Scientist: The target is a helix-turn-helix domain-containing protein from the Terrabacteria group: MTQAPSSSEELLQVLNALASPHRLRIIAALAGSRVYVSQLARQLQMNRPLLYMHLQRLEAAGLVTGTLETTRDGSSVKYFELVPFVLSLTPEAITEAMRSPQSEQVETGGAGTGGPQSGGSGEDKS

The starting binder is an antibody Fv, with each chain numbered sequentially: VH: QVQLVQSGAEVKKPGASVKVSCKASGYTFTDAVIHWVRQAPGQGLEWMGRIDPYDGFKKYAPRLQDRVTMTRDTSTSTVYMELSSLRSEDTAVYYCARYALGEIFDYWGQGTTVTVSS VL: DVVMTQSPLSLPVTLGQPASISCKSSQSLVHTSGSSSLHWFQQRPGQSPRRLIAKVSNRSSGVPDRFSGSGSGTDFTLKISRVEAEDVGVYYCMQHVRRPATFGQGTRLEIK

Predicted starting complex, target first:
């Protein structure tokens, strides 16, 4: 067990990262071993730009990690692997996350901070 | 060609605040996280925190979290780091650096010198 | 915080000779996934840091093959097989396994 959210912001980041069918499929595909991006794209039938966007969301939340390798012929390949995690989501865990000293009074003074929540649940089926 | 261009040098008095900018170009701004690292004269590197421009999520070094604020403006592809209640030990060069898709700190800004003197 | 300890802190080297820099962590850097997020950076005089090596041994693009990294657990090494004049600067290791990310104190490489 490598991670327990210690604040409401950390909990939300993890929950937002997991709130996508594409990202859940990526996690499932990585469950057994590391997977090269080319293989992951093929297995999930996802184009590279879409796959990278989802991998970035997962990596920013600390749920996966990527590695760039140089092959014998000098080319570069990248693989991803899970950062092992256990998330116990209970009312008690939520209550504890809300006790973080900074979880309540974050001034949202940046007028443009609303970008990510513009559509909410609408998902792209491409 | 990825580029991170920072704002110019600043001289401040103790107790003031400083806001340093880091403008990104050469990639999709929301596809990478921006970190801030500082370096006091003659000393090593200290991680200050990060901001994800995609959603504005931030994480700060515990020693600085009461004084540091990071923001972004997606319309100008710019992140900001503000450090308040400046002290002489905050005299340093401040760098932004990016992290994307397993490539930690593959690009750095040119640095912004902040001098705090009484 | 994970403390990263570099040795030596000052490294005078004769041009063309090998150089070796040690980095030791106060805690194991083996990620629970099995990989180690230990990185090396070079800072030439008057310049920003530049990444040399990611994840112990993976050279960044444009980094000459005379640079190599190795190690595991708590002990890591950066080697330069033949030092050139352009290699003068300060070298930092950094861990990115446990929060917060932390750097070694730096090794200043100079030509004798």
């Amino acid at each position: 067990m490598t991670q327990a959210p210690s604040s409401s912001e950390e909990l939300l980041q993890v929950l937002n990262a997991l709130a996508s069918p594409h990202r859940l499929r990526i996690i499932a595909a990585l469950a057994g071993s590391r997977v090269y991006v080319s293989q992951l794209a093929r297995q999930l039938q996802m184009n590279r730009p879409l796959l990278y966007m989802h991998l970035q969301r997962l990596e920013a939340a600390g749920l996966v990690t990527g590695t760039l390798e140089t092959t014998r012929d000098g080319s570069s390949v990248k693989y991803f692997e899970l950062v092992p995690f256990v998330l116990s989501l209970t009312p008690e865990a939520i209550t504890e996350a809300m006790r973080s000293p900074q979880s309540e009074q974050v001034e949202t003074g940046g007028a443009g901070t609303g970008g990510p929540q513009s559509g909410g649940s609408g998902e792209d089926k491409s | 060609q990825v580029q991170l261009v920072q704002s110019g040098a600043e001289v401040k008095k103790p107790g003031a605040s400083v806001k340093v900018s880091c403008k990104a170009s050469g990639y999709t701004f929301t596809d990478a996280v921006i970190h801030w690292v500082r370096q006091a004269p003659g000393q090593g590197l200290e991680w200050m925190g990060r901001i994800d421009p995609y959603d504005g999520f931030k994480k700060y070094a515990p020693r600085l979290q009461d004084r540091v604020t990071m923001t972004r403006d997606t319309s100008t592809s710019t992140v900001y780091m503000e450090l308040s209640s400046l002290r002489s030990e905050d005299t340093a060069v401040y760098y932004c650096a990016r992290y994307a898709l397993g490539e930690i700190f593959d690009y750095w800004g040119q640095g912004t010198t902040v001098t705090v003197s009484s | 915080d994970v403390v990263m300890t570099q040795s030596p802190l000052s490294l005078p080297v004769t041009l063309g000779q090998p150089a070796s820099i040690s980095c030791k962590s106060s805690q194991s850097l083996v990620h629970t996934s099995g990989s180690s997020s230990l990185h090396w950076f070079q800072q030439r005089p008057g310049q920003s840091p530049r990444r040399l090596i990611a994840k112990v041994s993976n050279r960044s693009s444009g980094v000459p093959d005379r640079f190599s990294g190795s190690g595991s657990g708590t002990d890591f090494t950066l080697k330069i097989s033949r030092v050139e004049a352009e290699d003068v600067g300060v070298y930092y290791c950094m861990q990115h396994v446990r929060r917060p990310a932390t750097f070694g104190q730096g090794t200043r490489l100079e030509i004798k």

Where does it sit?

Colleague: VH covers the target helix running from Tyr52 to Ala60 and reaches Glu9, Glu10 and Gln13 on another. VL meets the target strand at Thr65 to Thr67 and the loop at Val83 and Pro84. All structures and outcomes here are computed, with no measurement behind them.

Scientist: What about VH V33I? That CDR-H1 valine only grazes target Gln56 and Ala60.

Colleague: It underperforms the start badly in silico, with no reliable pose. Isoleucine adds just one carbon, so space against this helix may be tight.

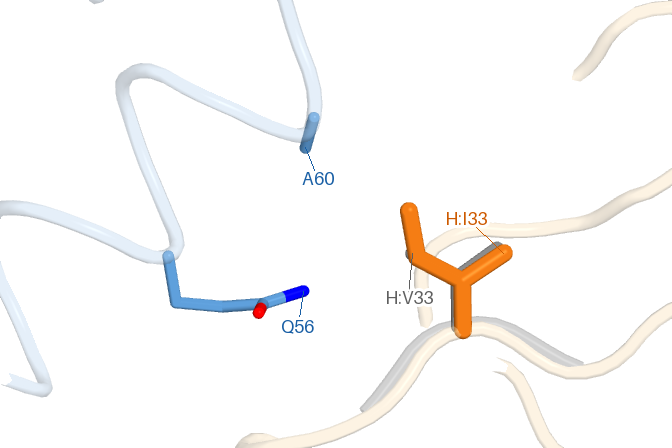
VH V33I overlaid on the starting pose near Gln56 and Ala60, with the old side chain gray, the new one orange and target residues blue. Only one of the repeated predictions is pictured each time, with dashes for its possible hydrogen bonds; the text goes by what most predictions agree on, which may be fewer bonds.

Scientist: And VH L101I? This CDR-H3 leucine nestles among target Tyr52, Leu55, Gln56 and Phe80, while its backbone hydrogen-bonds to Gln56, Glu59 and Lys78.

Colleague: The mutant underperforms by a wide margin and cannot be placed with confidence. Size and hydrophobicity are preserved, so the likely problem is shape: isoleucine branches right beside the backbone.

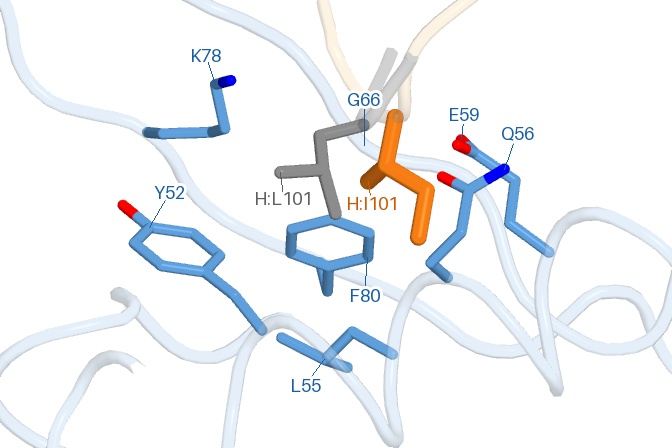
VH L101I overlaid on the starting pose among target Tyr52, Leu55, Gln56 and Phe80.

Scientist: Suppose VH L101F/VL T32S changes that leucine along with the CDR-L1 threonine resting on target Pro84?

Colleague: That falls far below the start, and its contacts are uncertain. The ring may be too bulky for the leucine's site, but serine also gives up a methyl group, and the effects can't be separated.

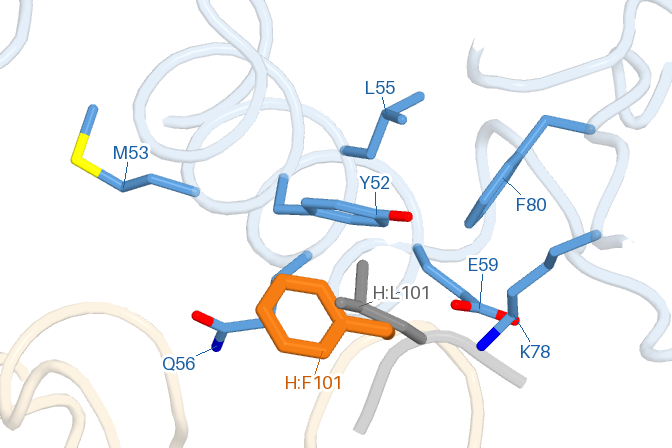
VH L101F with target Tyr52, Leu55, Gln56 and Phe80.

Scientist: In CDR-H2, Asp52 forms a salt bridge with target Arg57, and Tyr54 lies against the same arginine. What does VH D52E/Y54F do?

Colleague: It underperforms heavily, leaving no dependable pose. The longer acid might misalign the salt bridge, or the tyrosine hydroxyl might matter.

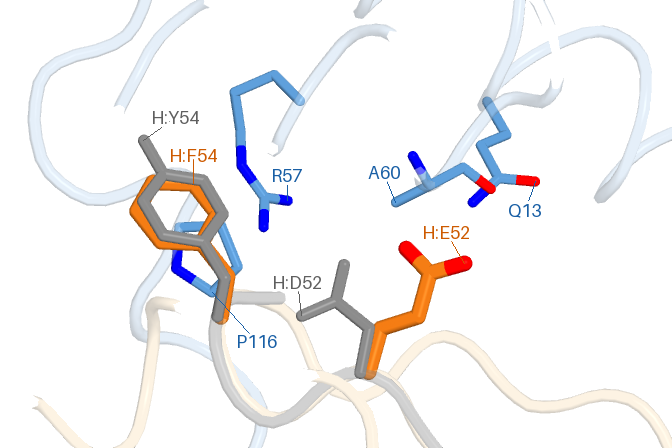
VH D52E/Y54F overlaid on the starting pose near target Gln13, Arg57 and Ala60.

Scientist: How about VL R99G? That CDR-L3 arginine brushes target Gln3 and Glu10.

Colleague: This mutant outperforms the start in silico and becomes the running best. Glycine makes no lasting contact itself, but the pose shifts. VL Ser33 now meets target Arg34 and hydrogen-bonds through its backbone to target Glu81, while VL Val97 rests on target Val83. Removing a long, little-used side chain probably lets the VL loops settle differently.

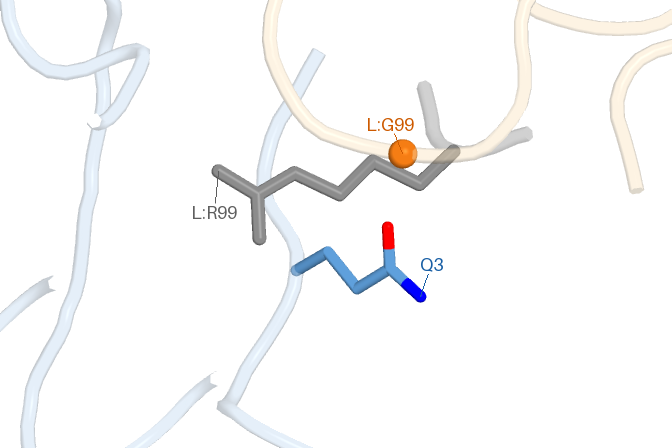
VL R99G near target Gln3, with the earlier binder overlaid on the new pose.

Scientist: With that carried forward, what about VH Y54E/VL H31L? The tyrosine still lies against target Arg57, and the CDR-L1 histidine has moved from target Val83 to Thr65.

Colleague: The pair greatly underperforms the running best, with no trustworthy placement. Losing the ring beside the arginine is a plausible cause, though this mutant alone can't assign blame.

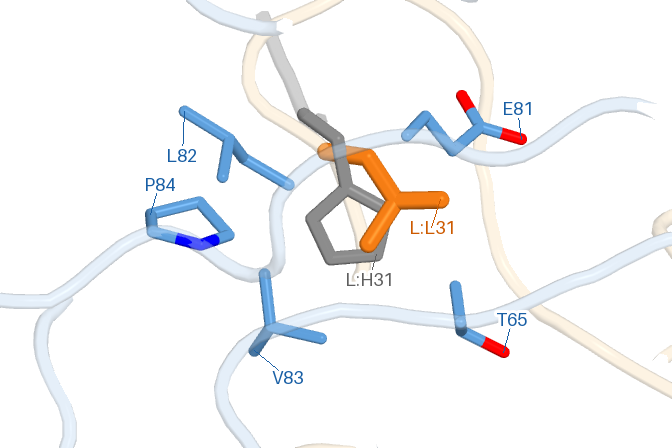
VL H31L with target Thr65, Glu81 and Val83.

Scientist: And VH Y54D alone, at that same Arg57 contact?

Colleague: It also underperforms sharply, and the pose is unresolved. An acid might seem a natural partner for arginine, but a broad ring offers packing and possibly a cation–pi interaction, which charge apparently doesn't replace.

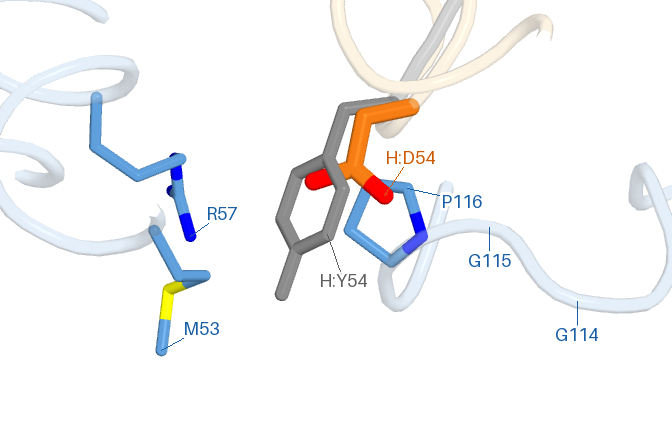
VH Y54D overlaid on the earlier pose near target Met53 and Arg57.

Scientist: What happens with VH D55W/L101Q? The CDR-H2 aspartate skims target Ser121, and the leucine sits among target Tyr52, Leu55, Gln56, Glu59 and Phe80.

Colleague: The prediction is far worse and gives no clear pose. Glutamine puts a polar amide in a largely hydrophobic site, which is probably costly, although the bulky tryptophan could contribute.

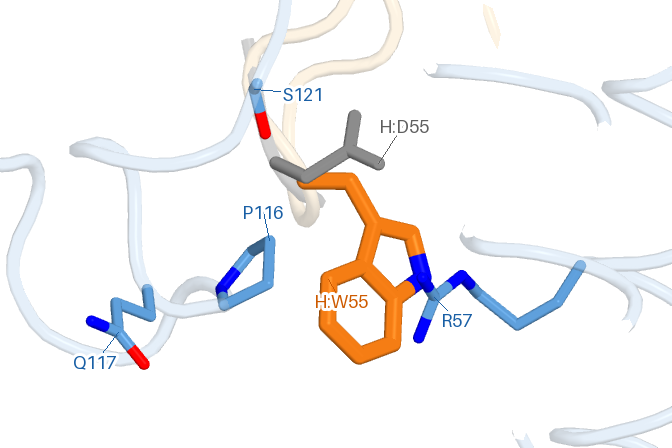
VH D55W overlaid on the earlier pose near target Arg57, Pro116 and Ser121.

Scientist: VL Arg98, in CDR-L3, leans on target Gly62 and hydrogen-bonds to the backbones of Gly62 and Pro84. How does VL R98Q fare?

Colleague: It underperforms severely, and the Fv has no settled position. Glutamine can donate hydrogen bonds, but it may lack the reach or charge to engage those backbone carbonyls.

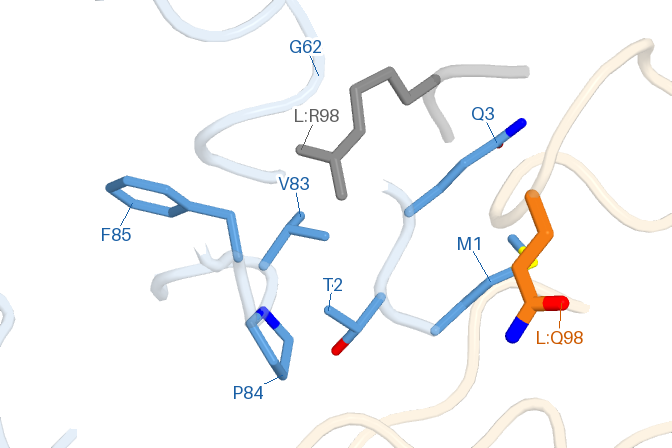
VL R98Q overlaid on the earlier pose near target Gly62, Val83 and Pro84.

Scientist: And VL S28R/R98G, changing that arginine and a CDR-L1 serine with no persistent target contact?

Colleague: This ranks far beneath the running best, again without a reliable pose. Glycine can't make the side-chain hydrogen bonds, which fits the R98Q result, and an arginine at VL 28 evidently doesn't compensate.

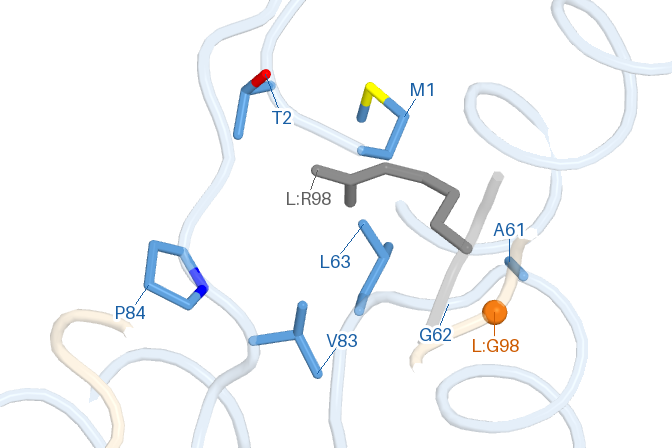
VL R98G with target Gly62, Val83 and Pro84.

Scientist: What about VH G102D/VL S28T? It changes the same serine and the CDR-H3 glycine whose backbone hydrogen-bonds to target Glu59.

Colleague: It underperforms by a long way, and no contacts can be trusted. An aspartate here could both crowd and repel Glu59, though the substitution isn't isolated.

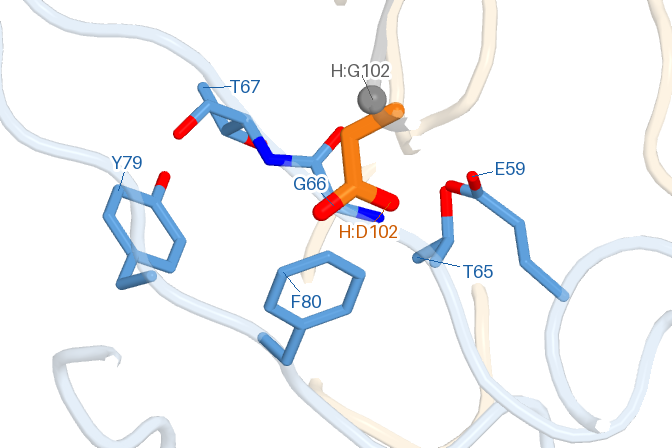
VH G102D overlaid on the earlier pose near target Glu59, Thr65 and Phe80.

Scientist: Suppose the pairing is VH G102D/VL S37N, where the old serine lightly touches target Thr65?

Colleague: Again there is a large drop and an uncertain pose. The shared aspartate is the natural suspect, but neither partner substitution is cleared.

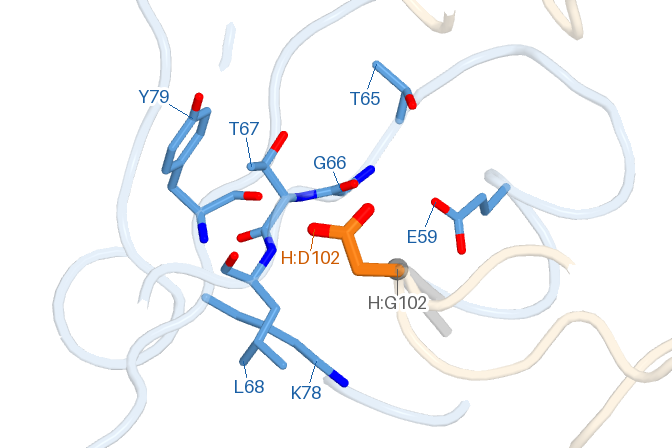
VH G102D overlaid on the earlier pose near target Glu59, Gly66, Thr67 and Lys78.

Scientist: What does VH G102Y do by itself at the Glu59 contact?

Colleague: It strongly underperforms, with no convincing placement. Tyrosine is neutral, so repulsion can't explain every loss here. More likely the loop needs glycine's small size or backbone freedom to fit between the target's helix and strands.

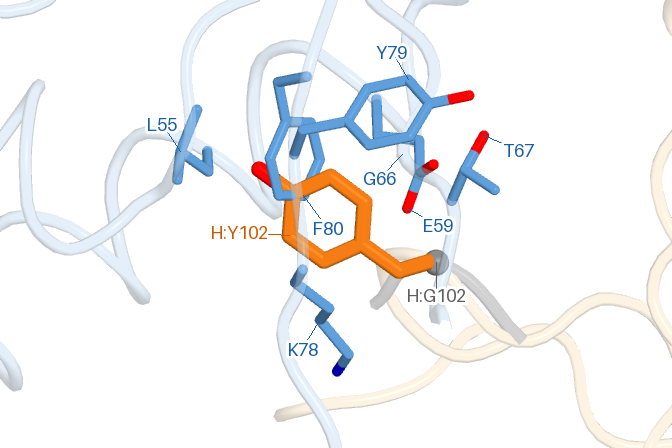
VH G102Y overlaid on the earlier pose near target Leu55, Glu59, Gly66 and Phe80.

Scientist: How about VH R50K? In the running best, this CDR-H2 arginine just reaches target Gln13 and Ala60.

Colleague: Lysine outperforms arginine in silico, so it joins VL R99G in the running best. It only grazes Ala60, and the pose shifts. A slimmer positive side chain may fit more easily, but the contacts don't explain the gain.

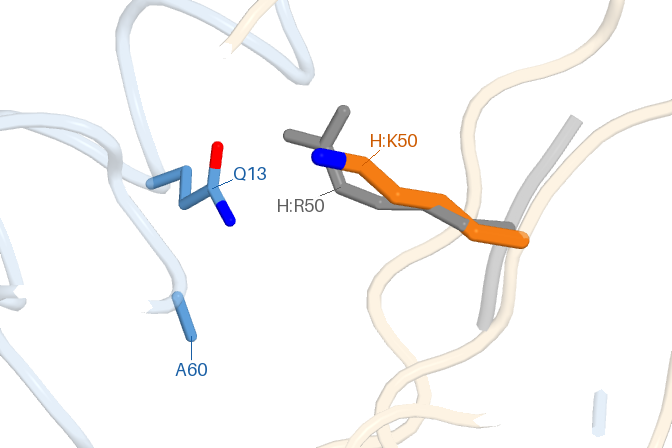
VH R50K with target Gln13 and Ala60.

Scientist: And VH D55N/VL H31L? The aspartate now brushes target Arg57, and the histidine rests on target Thr65.

Colleague: Together they outperform the running best, and both are carried forward. VL Leu31 spans target Thr65, Glu81 and Val83, while VH Asn55 skims target Arg57 and Glu107. As the pose shifts, VH Val33 settles against target Ala60, VH Phe57 reaches target Leu12, and the VH Lys58 backbone hydrogen-bonds to target Glu9. Some hydrogen bonds go: those from the VH Leu101 backbone to target Gln56 and Glu59, and one from VL Thr32 to the target Leu82 backbone.

Leucine may suit that partly nonpolar patch, and a neutral amide may sit better near Glu107, but neither earns separate credit. The result also suggests that Y54E was the trouble in the earlier H31L pair.

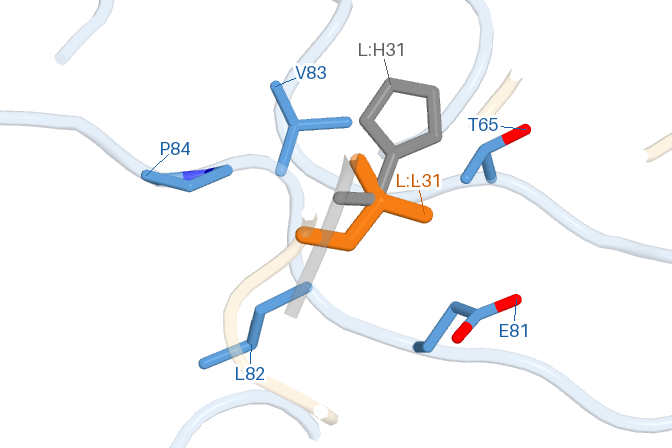
VL H31L among target Thr65, Glu81, Leu82 and Val83.

Scientist: With VH Val33 now against target Ala60, what does VH V33Y do?

Colleague: It underperforms by a large margin. Tyrosine keeps the Ala60 contact, but VH Asp52 and Tyr54 both lose target Arg57, and VH Phe57 loses target Leu12. The ring probably pushes CDR-H2 away, consistent with the tight space suggested by V33I.

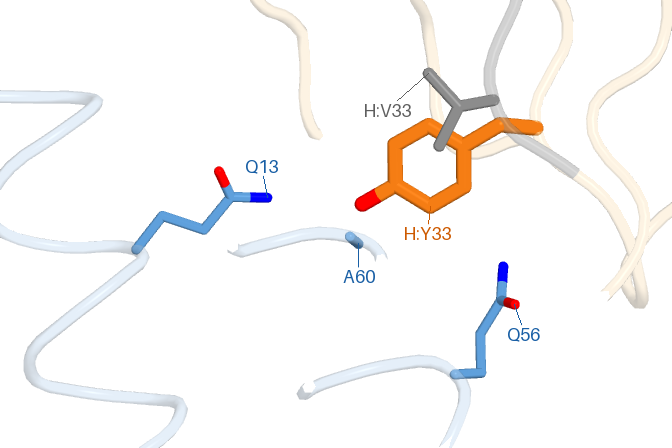
VH V33Y with target Gln13, Gln56 and Ala60.

Scientist: Which design ranks highest overall?

Colleague: The one carrying VH R50K/D55N and VL H31L/R99G. It far outperforms the start in silico, and its interface is confidently predicted: VH: QVQLVQSGAEVKKPGASVKVSCKASGYTFTDAVIHWVRQAPGQGLEWMGKIDPYNGFKKYAPRLQDRVTMTRDTSTSTVYMELSSLRSEDTAVYYCARYALGEIFDYWGQGTTVTVSS VL: DVVMTQSPLSLPVTLGQPASISCKSSQSLVLTSGSSSLHWFQQRPGQSPRRLIAKVSNRSSGVPDRFSGSGSGTDFTLKISRVEAEDVGVYYCMQHVRGPATFGQGTRLEIK

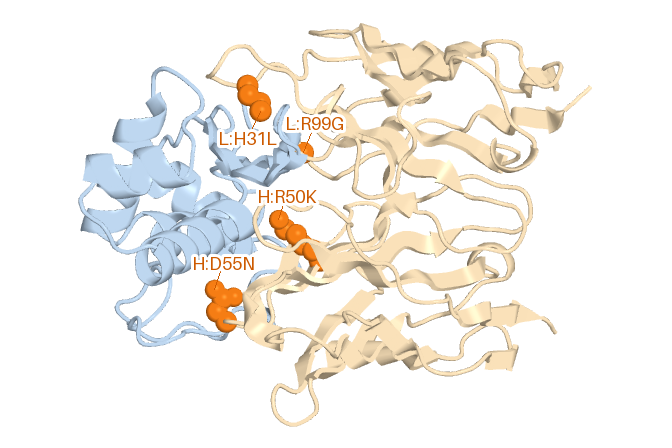
The final complex, with the target pale blue, the binder pale orange and side chains that differ from the start as orange spheres.

Scientist: So what does this target want from a binder?

Colleague: The predictions favor a close-fitting CDR-H3, with leucine at VH 101 among target Tyr52, Leu55 and Phe80, and with VH Gly102 and Tyr99 hydrogen-bonding to target Glu59. At target Arg57 they favor a short acid paired with a ring, VH Asp52 and Tyr54. Beside target Ala60 they prefer a small valine at VH 33 and lysine at VH 50.

In VL, Lys55 hydrogen-bonds to the target strand at Thr65 to Thr67. Leucine at VL 31, against target Thr65 and Val83, is favored in combination with VH Asn55. So are glycine at VL 99 and arginine at VL 98, although that arginine contacts only target Met1 in the final model, leaving its role uncertain.

The predictions argue against enlarging VH 33 or 102, reshaping VH Leu101, putting an acid at VH 54, or removing VL Arg98. Even a conservative substitution can be costly where the modelled fit is snug.